# A Nanobody at the Helical Face of an Actinomycete Carrier Domain

The target is a carrier domain-containing protein from Actinomycetes, shown here as a sequence that may be one domain of a larger protein. Carrier domains ferry covalently attached intermediates between enzymes. The binder is a nanobody of 124 residues. Residues are numbered sequentially along each chain, not by an antibody scheme.

Target sequence: MTTKHLTQRQVRTWMVRRVAELLKVAPEAVSPQAVFGELGLSSLQAVQLAAELEEFTGRQISATVVYEYPTIEEAAAYAAGA

Starting nanobody: QVQLQESGGGLVQAGGSLRLSCATSTHLSSILLLAWFRQAPGKEREFVAVLLVRRGRTDYANSVKNRFTISRDNAKNTVYLQMNSLKPEDTAVYYCAALMVRPSGKGSKNLFNWGQGTQVTVSS

Structure prediction before any mutation:
């Protein structure tokens, strides 16, 4: 898997869309500053999101990323290498 | 649709080992990821380990790293969790869950399928 050179903003945008799809809400309802649990993401959805984030970025992403970096903004910074 | 059956749980003394099995009703290539979770009494279900089937990569919760190992037997459609150096805090019901390859189109979704769980009890 080739590592992609994605900015934090690119990863954030992707994560907002993906979380919105998982929760079946509009992307505007997904704040990048909200804690994943407040958004209603289940532990199963969190593991799924981590796996998909790894595929999107090409970086190795811990399956526990949403617990270590509990907002989209923080997880996106981590996944982008910031 | 996909059926998952955990087995291999039991009672073991601290420091001991167990191997859990998650037998699937389908070929493992049909599974995008297979994860192990556990739930201790009075606690929420927590992530233990995951196999990313397409990538062949495994990942683990920090609390079990270097003690637990996922392996697989494609011929038996089974994924294993080898648990070594067990501690009393590993006591829980262990569940496997699978996310299937390929939702088709807008009207289909990947769904996690759960097994029924297997009890692991680690005595001090």

Every structure and every outcome below is computed; none has been measured.

## The site

The modelled epitope has three parts. Leu44, Val47 and Ala51 of the target provide a greasy strip, with polar Gln48 among them. Next comes an acidic patch containing Glu52, Glu54 and Glu55. Beyond it, a loop from Gly58 to Thr64 offers polar groups and exposed backbone.

The starting nanobody meets the strip with framework residues Phe37, Phe47 and Trp114 and with Leu99 and Phe112 of CDR3. Its CDR2 arginines face the acids: Arg54 pairs with target Glu55, while Arg55 and Arg57 pair with Glu54. Asp59 hydrogen-bonds to the backbone of target Ala63.

## Lysine in place of Arg55

Binder residue Arg55, in CDR2, forms a salt bridge with target Glu54, packs against it and hydrogen-bonds to its backbone. The substitution keeps the positive charge but changes the group that carries it.

Swap in lysine and the design is predicted to end up a weaker binder, so Arg55 stays. The model gives no reliable placement for Lys55. A plausible inference is that charge alone does not replace arginine's larger, flatter group, which can make several hydrogen bonds.

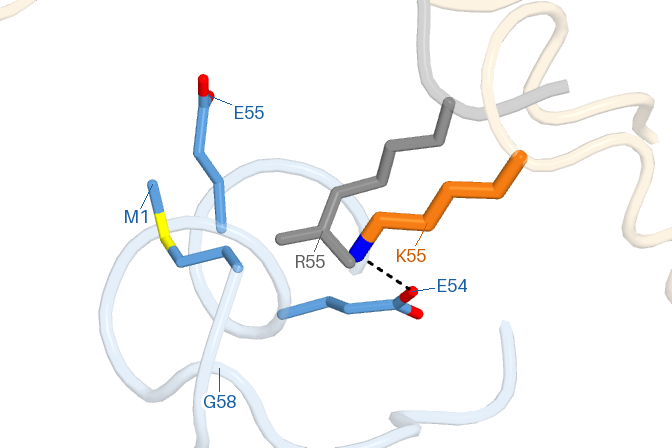
Lysine (orange) in place of the binder's Arg55 (gray), with the target's Met1, Glu54, Glu55 and Gly58 in blue. In every panel, a dashed line is a polar contact in that particular model; the text follows the consensus of the predictions, so the two can differ.

## Aspartate in place of Phe112

Phe112, in CDR3, lies against target Leu44 and Gln48. Aspartate exchanges a large aromatic ring for a small, charged side chain.

The likely effect is that predicted binding gets stronger, and Asp112 is carried forward. It hydrogen-bonds to target Ser42 and still contacts Leu44. The pose shifts: binder Leu33 now reaches Leu44 and Gln48, and Val50 reaches Val47, while the Arg54–Glu55 salt bridge and Trp114's contact with Leu44 disappear. The gain may reflect both the new polar contact and the resettled greasy ones.

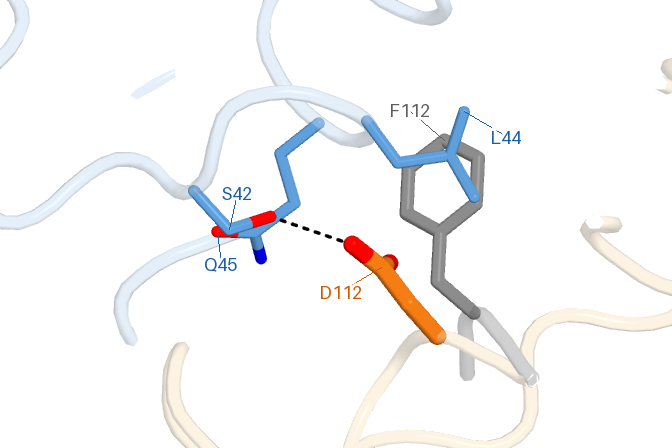
Aspartate in place of the binder's Phe112, the old binder laid onto the new pose, with the target's Ser42, Leu44 and Gln45.

## Tyrosine in place of Leu111

Next to Asp112, Leu111 of the binder packs against target Gln45. Tyrosine is larger and adds a hydroxyl group.

After this substitution the design likely binds as before, by prediction, and the incumbent keeps Leu111. Tyr111 makes only slight contact with target Leu44, and a shift in pose costs Leu33 its own contact there. The extra aromatic surface apparently finds little to rest on.

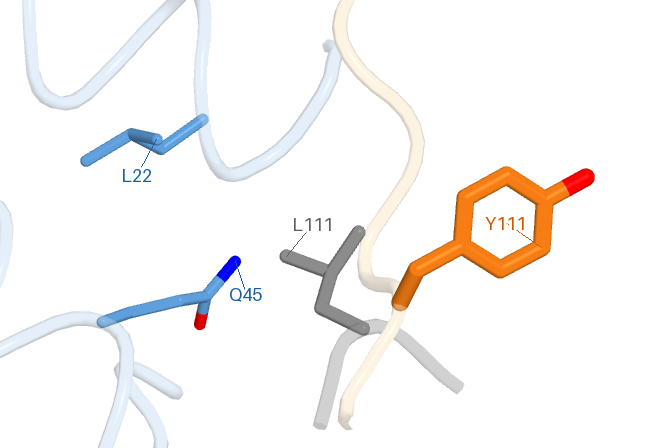
Tyrosine in place of the binder's Leu111, near the target's Leu22 and Gln45.

## Aspartate in place of Arg55, glycine in place of Leu111, valine in place of Asp112

Three substitutions arrive together. In the incumbent, Arg55 pairs with target Glu54, Leu111 packs on Gln45, and Asp112 hydrogen-bonds to Ser42 while touching Leu44.

Together they push predicted binding sharply downward, and none is kept. No dependable pose emerges, so the new contacts cannot be read. An acid at position 55 would face the target's own acids, a likely source of repulsion, but the trio does not show how the loss is divided.

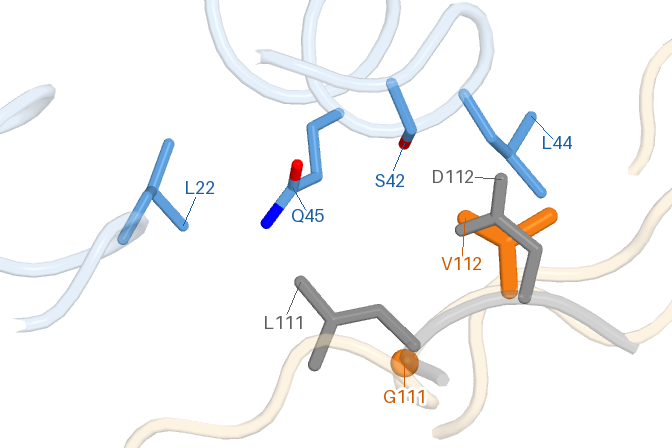
Glycine in place of Leu111 and valine in place of Asp112 in the binder, the variant laid onto the earlier design's pose, with the target's Leu22, Ser42, Leu44 and Gln45.

## Phenylalanine in place of Leu99

Leu99, in CDR3, packs on target Leu44 and Gln48. Phenylalanine keeps the position greasy but makes it bulkier.

Swap it in and the predicted binding is just like the incumbent's, so Leu99 remains. Phe99 keeps Gln48 but loses Leu44. Elsewhere, Arg57 gains a hydrogen bond to the backbone of target Ile61 and Trp114 regains Leu44, while Leu33 loses Leu44 and Asp112 loses Ser42. These gains and losses may roughly cancel.

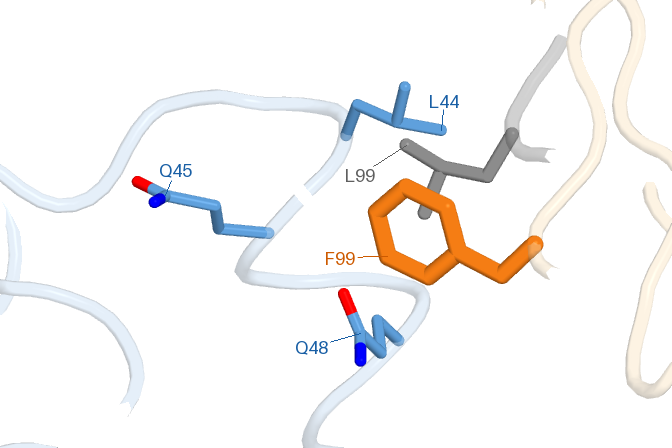
Phenylalanine in place of the binder's Leu99, with the target's Leu44, Gln45 and Gln48.

## Leucine in place of Arg57

Arg57, in CDR2, forms a salt bridge with target Glu54 and packs on both Glu54 and Gln60. Leucine has bulk but no charge.

The likely effect is that predicted binding gets far weaker, and the incumbent is unchanged. Leu57 has no trustworthy modelled position. The probable reason is simple: a greasy side chain cannot pair with Glu54.

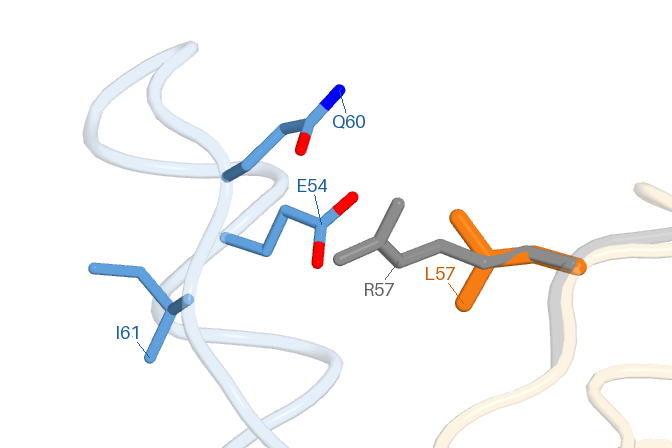
Leucine in place of the binder's Arg57, the variant laid onto the earlier design's pose, with the target's Glu54, Gln60 and Ile61.

## Lysine in place of Asp59, glycine in place of Leu99, valine in place of Asp112

In the incumbent, Asp59 hydrogen-bonds to target Ser62 and to the backbone of Ala63, and also packs on Ala63. Leu99 covers Leu44 and Gln48; Asp112 holds Ser42 and touches Leu44.

After these three substitutions, the design likely binds much more loosely, according to the model, and all three are dropped. The pose is too uncertain to interpret. Lysine reverses the charge at position 59 and so may forfeit its loop contacts, but the other two changes could contribute as well.

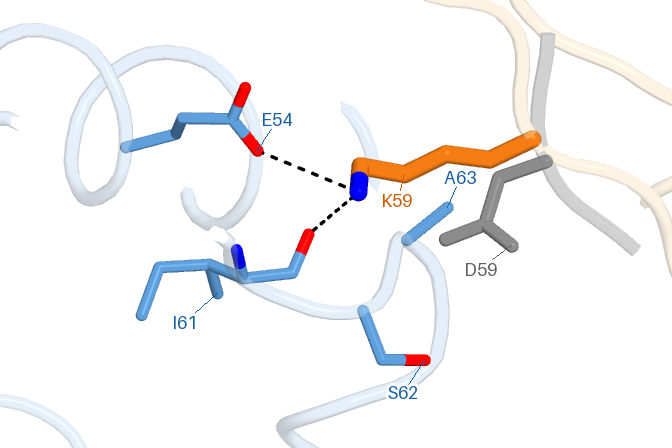
Lysine in place of the binder's Asp59, with the target's Glu54, Ile61, Ser62 and Ala63.

## Glutamate in place of Ala35, asparagine in place of Gly105

Ala35, in CDR1, lightly touches target Leu44. Gly105, in CDR3, has no lasting contact with the target.

Basically, the pair pushes predicted binding far downward, and the incumbent stands. Neither new side chain can be placed with confidence. Glutamate would bring bulk and charge to a small position beside a greasy residue, which makes it the likelier culprit, though the two are never separated.

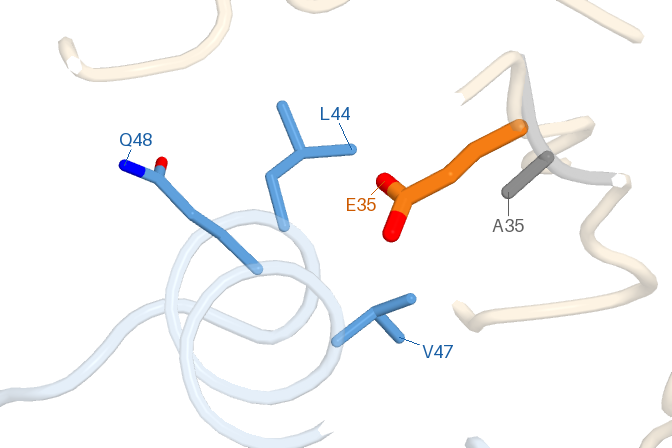
Glutamate in place of the binder's Ala35, with the target's Leu44, Val47 and Gln48.

## Aspartate in place of Arg55, arginine in place of Leu99, tyrosine in place of Leu111

Here Arg55 gives up its pairing with target Glu54, Leu99 its packing on Leu44 and Gln48, and Leu111 its contact with Gln45.

Swap in all three and the design is predicted to be a far weaker binder; the incumbent keeps its original residues. The contacts are again unreadable. Tyrosine at 111 made no difference by itself, so suspicion falls on the other two or on the combination. The reversed charge at position 55, facing Glu54, is a reasonable suspect.

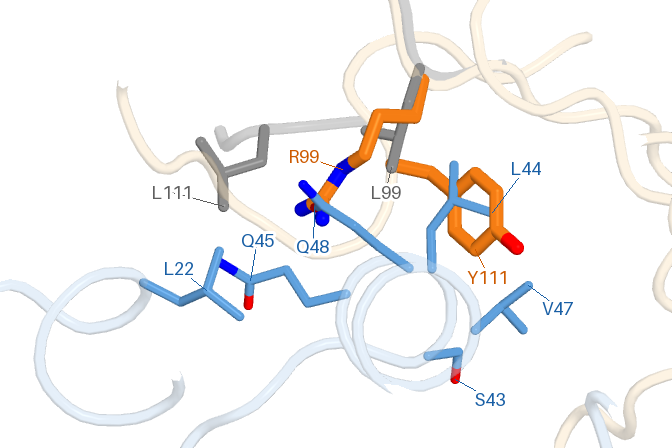
Arginine in place of Leu99 and tyrosine in place of Leu111 in the binder, the variant laid onto the earlier design's pose, with the target's Leu22, Ser43, Leu44, Gln45, Val47 and Gln48.

## Methionine in place of Ser108

Ser108, in CDR3, makes no stable contact with the target. Methionine is longer and greasy.

The likely effect is that predicted binding gets neither stronger nor weaker, and Ser108 stays. Met108 only brushes target Arg18 and Gln48. A greasy side chain has little to offer a charged arginine, which may be why the added length brings nothing.

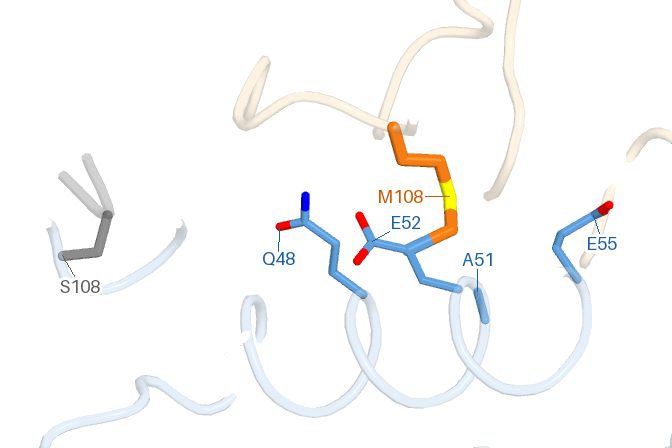
Methionine in place of the binder's Ser108, the old binder laid onto the new pose, with the target's Gln48, Ala51, Glu52 and Glu55.

## Glutamine in place of Arg102, alanine in place of Gly107, aspartate in place of Ser108

All three positions are in CDR3. Arg102 and Ser108 have no steady contact with the target, and Gly107 merely grazes Lys24.

After these substitutions, the design likely binds tighter, by prediction, and all three are carried forward. Asp108 forms a salt bridge with target Arg18, whereas Gln102 and Ala107 make no steady contacts. Arg57 gains the backbone of Ile61, but Leu33 loses Leu44 and Asp112 loses Ser42. Opposite charges at 108 and Arg18 offer a natural explanation, though no variant isolates it.

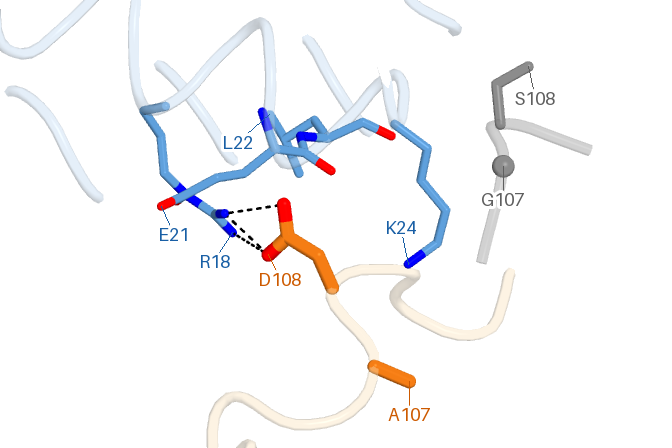
Aspartate in place of Ser108 and alanine in place of Gly107 in the binder, the old binder laid onto the new pose, with the target's Arg18, Glu21, Leu22 and Lys24.

## Arginine in place of Leu99, glutamate in place of Asp112

Leu99 packs on target Leu44 and Gln48. Asp112 now touches only Leu44. Glutamate retains the acid on a longer side chain.

Basically, the pair pushes predicted binding upward, and both become part of the incumbent. Arg99 packs on Leu44, Gln45 and Gln48 and hydrogen-bonds to Gln48; Glu112 restores the hydrogen bond to Ser42 while keeping Leu44. Binder Leu32 also gains Gln48, though Arg57 loses Gln60. Both new side chains combine reach with polarity, which may suit this mixed surface; their shares in the gain are unknown.

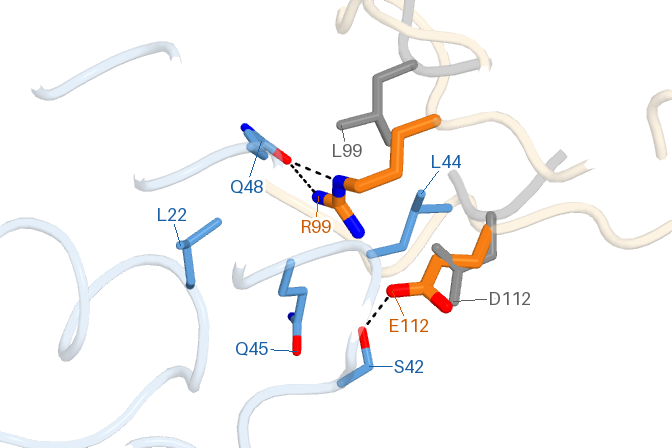
Arginine in place of Leu99 and glutamate in place of Asp112 in the binder, with the target's Leu22, Ser42, Leu44, Gln45 and Gln48.

## Isoleucine in place of Ala35, histidine in place of Arg57, valine in place of Ala97

Ala35 lightly touches target Leu44, and Ala97 packs on it. Arg57 pairs with Glu54, packs against it and hydrogen-bonds to the backbone of Ile61.

Swap in the three and the design is predicted to be a far weaker binder; none is retained. No reliable pose is available. Histidine is shorter than arginine and often uncharged, so it may serve Glu54 poorly, but crowding at 35 or 97 is also possible.

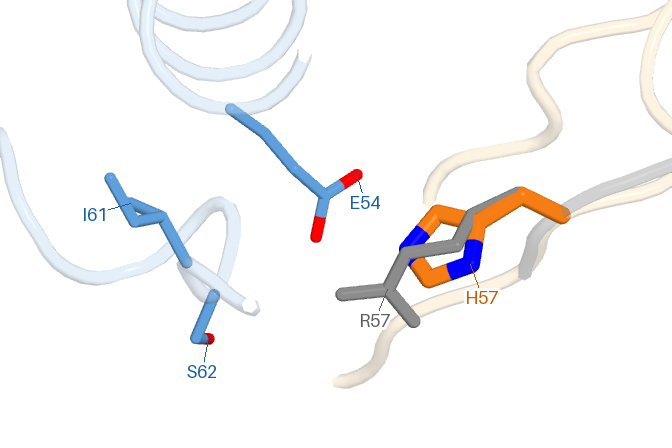
Histidine in place of the binder's Arg57, the variant laid onto the earlier design's pose, with the target's Glu54, Ile61 and Ser62.

## Lysine in place of Arg57

The same arginine, with the same contacts to target Glu54 and Ile61, now gives way to lysine alone.

The likely effect is that predicted binding is neither stronger nor weaker, so the incumbent keeps Arg57. Lys57 retains the salt bridge with Glu54 but loses the packing and the hydrogen bond to Ile61's backbone. Positive charge seems to be the main requirement here.

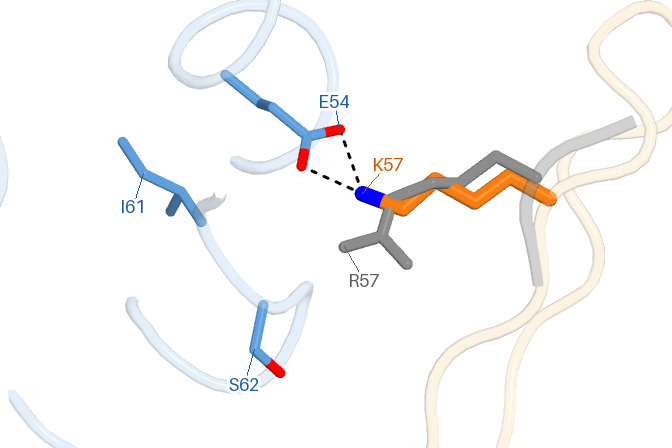
Lysine in place of the binder's Arg57, with the target's Glu54, Ile61 and Ser62.

## Methionine in place of Leu33

Leu33, in CDR1, packs on target Leu44, Val47 and Gln48. Methionine is similarly greasy but unbranched and more flexible.

After this substitution, the design likely binds tighter, by prediction, and Met33 is carried forward. It keeps Val47 and Gln48 and exchanges Leu44 for Ala51. Leu32 moves from Gln48 to Glu52, and Arg57 regains Gln60, while Asp59 loses its hydrogen bond to Ser62. A flexible side chain may fit the greasy strip better.

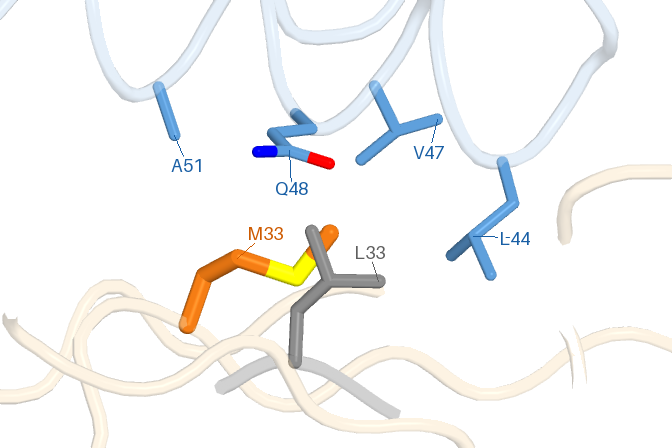
Methionine in place of the binder's Leu33, with the target's Leu44, Val47, Gln48 and Ala51.

## Tyrosine in place of Arg99, tyrosine in place of Asp108

Arg99 packs on target Leu44 and Gln48 and hydrogen-bonds to Gln48. Asp108 now lies only loosely against Arg18.

Basically, the two tyrosines push predicted binding far downward, and the incumbent is retained. Tyr99 in fact gains hydrogen bonds to Arg18 and Glu52, but loses Leu44; Tyr108 just grazes Arg18, and Leu32 loses Glu52. These contacts do not account for so large a drop.

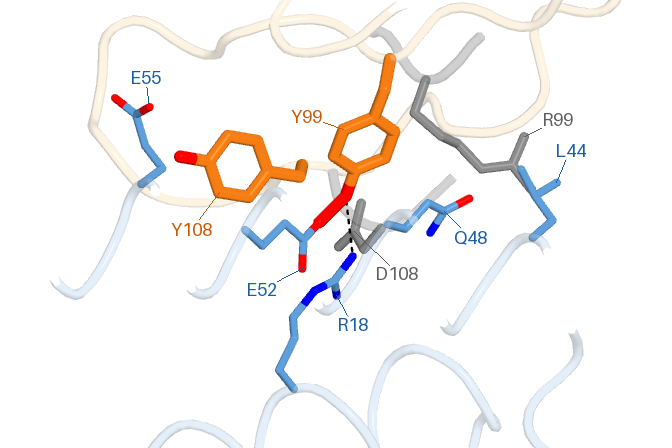
Tyrosine in place of both Arg99 and Asp108 in the binder, with the target's Arg18, Leu44, Gln48, Glu52 and Glu55.

## Glycine in place of Arg99

This substitution removes the whole Arg99 side chain, along with its contacts to target Leu44 and Gln48.

Swap in glycine and predicted binding is just like the incumbent's, so Arg99 stays. Gly99 hardly meets Gln48, but Met33 gains Leu44, which may compensate.

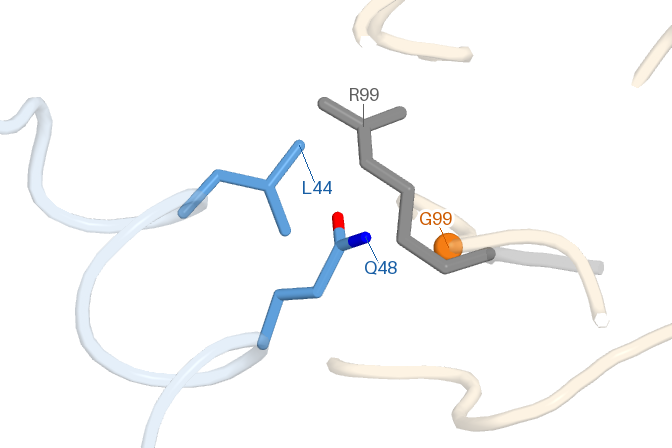
Glycine in place of the binder's Arg99, with the target's Leu44 and Gln48.

## The best design

The overall best is the incumbent with Met33, Arg99, Gln102, Ala107, Asp108 and Glu112. It is predicted to bind far more strongly than the starting nanobody, and its modelled interface is confident.

Final nanobody: QVQLQESGGGLVQAGGSLRLSCATSTHLSSILMLAWFRQAPGKEREFVAVLLVRRGRTDYANSVKNRFTISRDNAKNTVYLQMNSLKPEDTAVYYCAARMVQPSGKADKNLENWGQGTQVTVSS

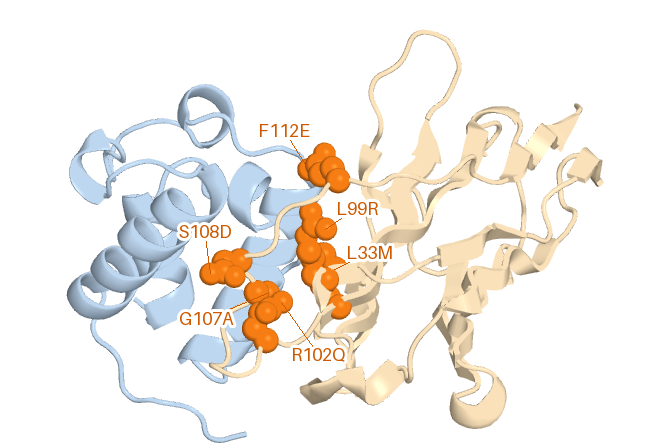
The whole final complex, target pale blue and binder pale orange, with the side chains that differ from the start as orange spheres.

## What this target wants from a binder

The predictions favor positive charge against the acidic patch. Position 55 wants arginine specifically, since lysine is predicted to be weaker; position 57 accepts arginine or lysine, but not leucine. Arg54 pairs with target Glu55 in the final model but is never varied. Asp59 appears to suit the loop at Ala63, although its replacement was tested only alongside other changes.

Against the strip of Leu44, Val47 and Ala51, the predictions favor a flexible, greasy residue at position 33, supported by Phe37, Phe47 and Trp114, which are themselves untested. Positions 35 and 97 are probably best left small, a lesson drawn only from combined substitutions.

At position 112, an acid able to reach Ser42 is favored over phenylalanine; glutamate's advantage over aspartate remains unproven. Aspartate at 108 may help through Arg18, but it arrived with two other changes. Position 99 is tolerant: leucine and phenylalanine perform alike in one setting, arginine and glycine in another.

What to avoid is clearest at position 57, where losing the charge is costly. Acids at position 55, facing the target's glutamates, are also poor bets, as is valine at 112, though each was tried only in company.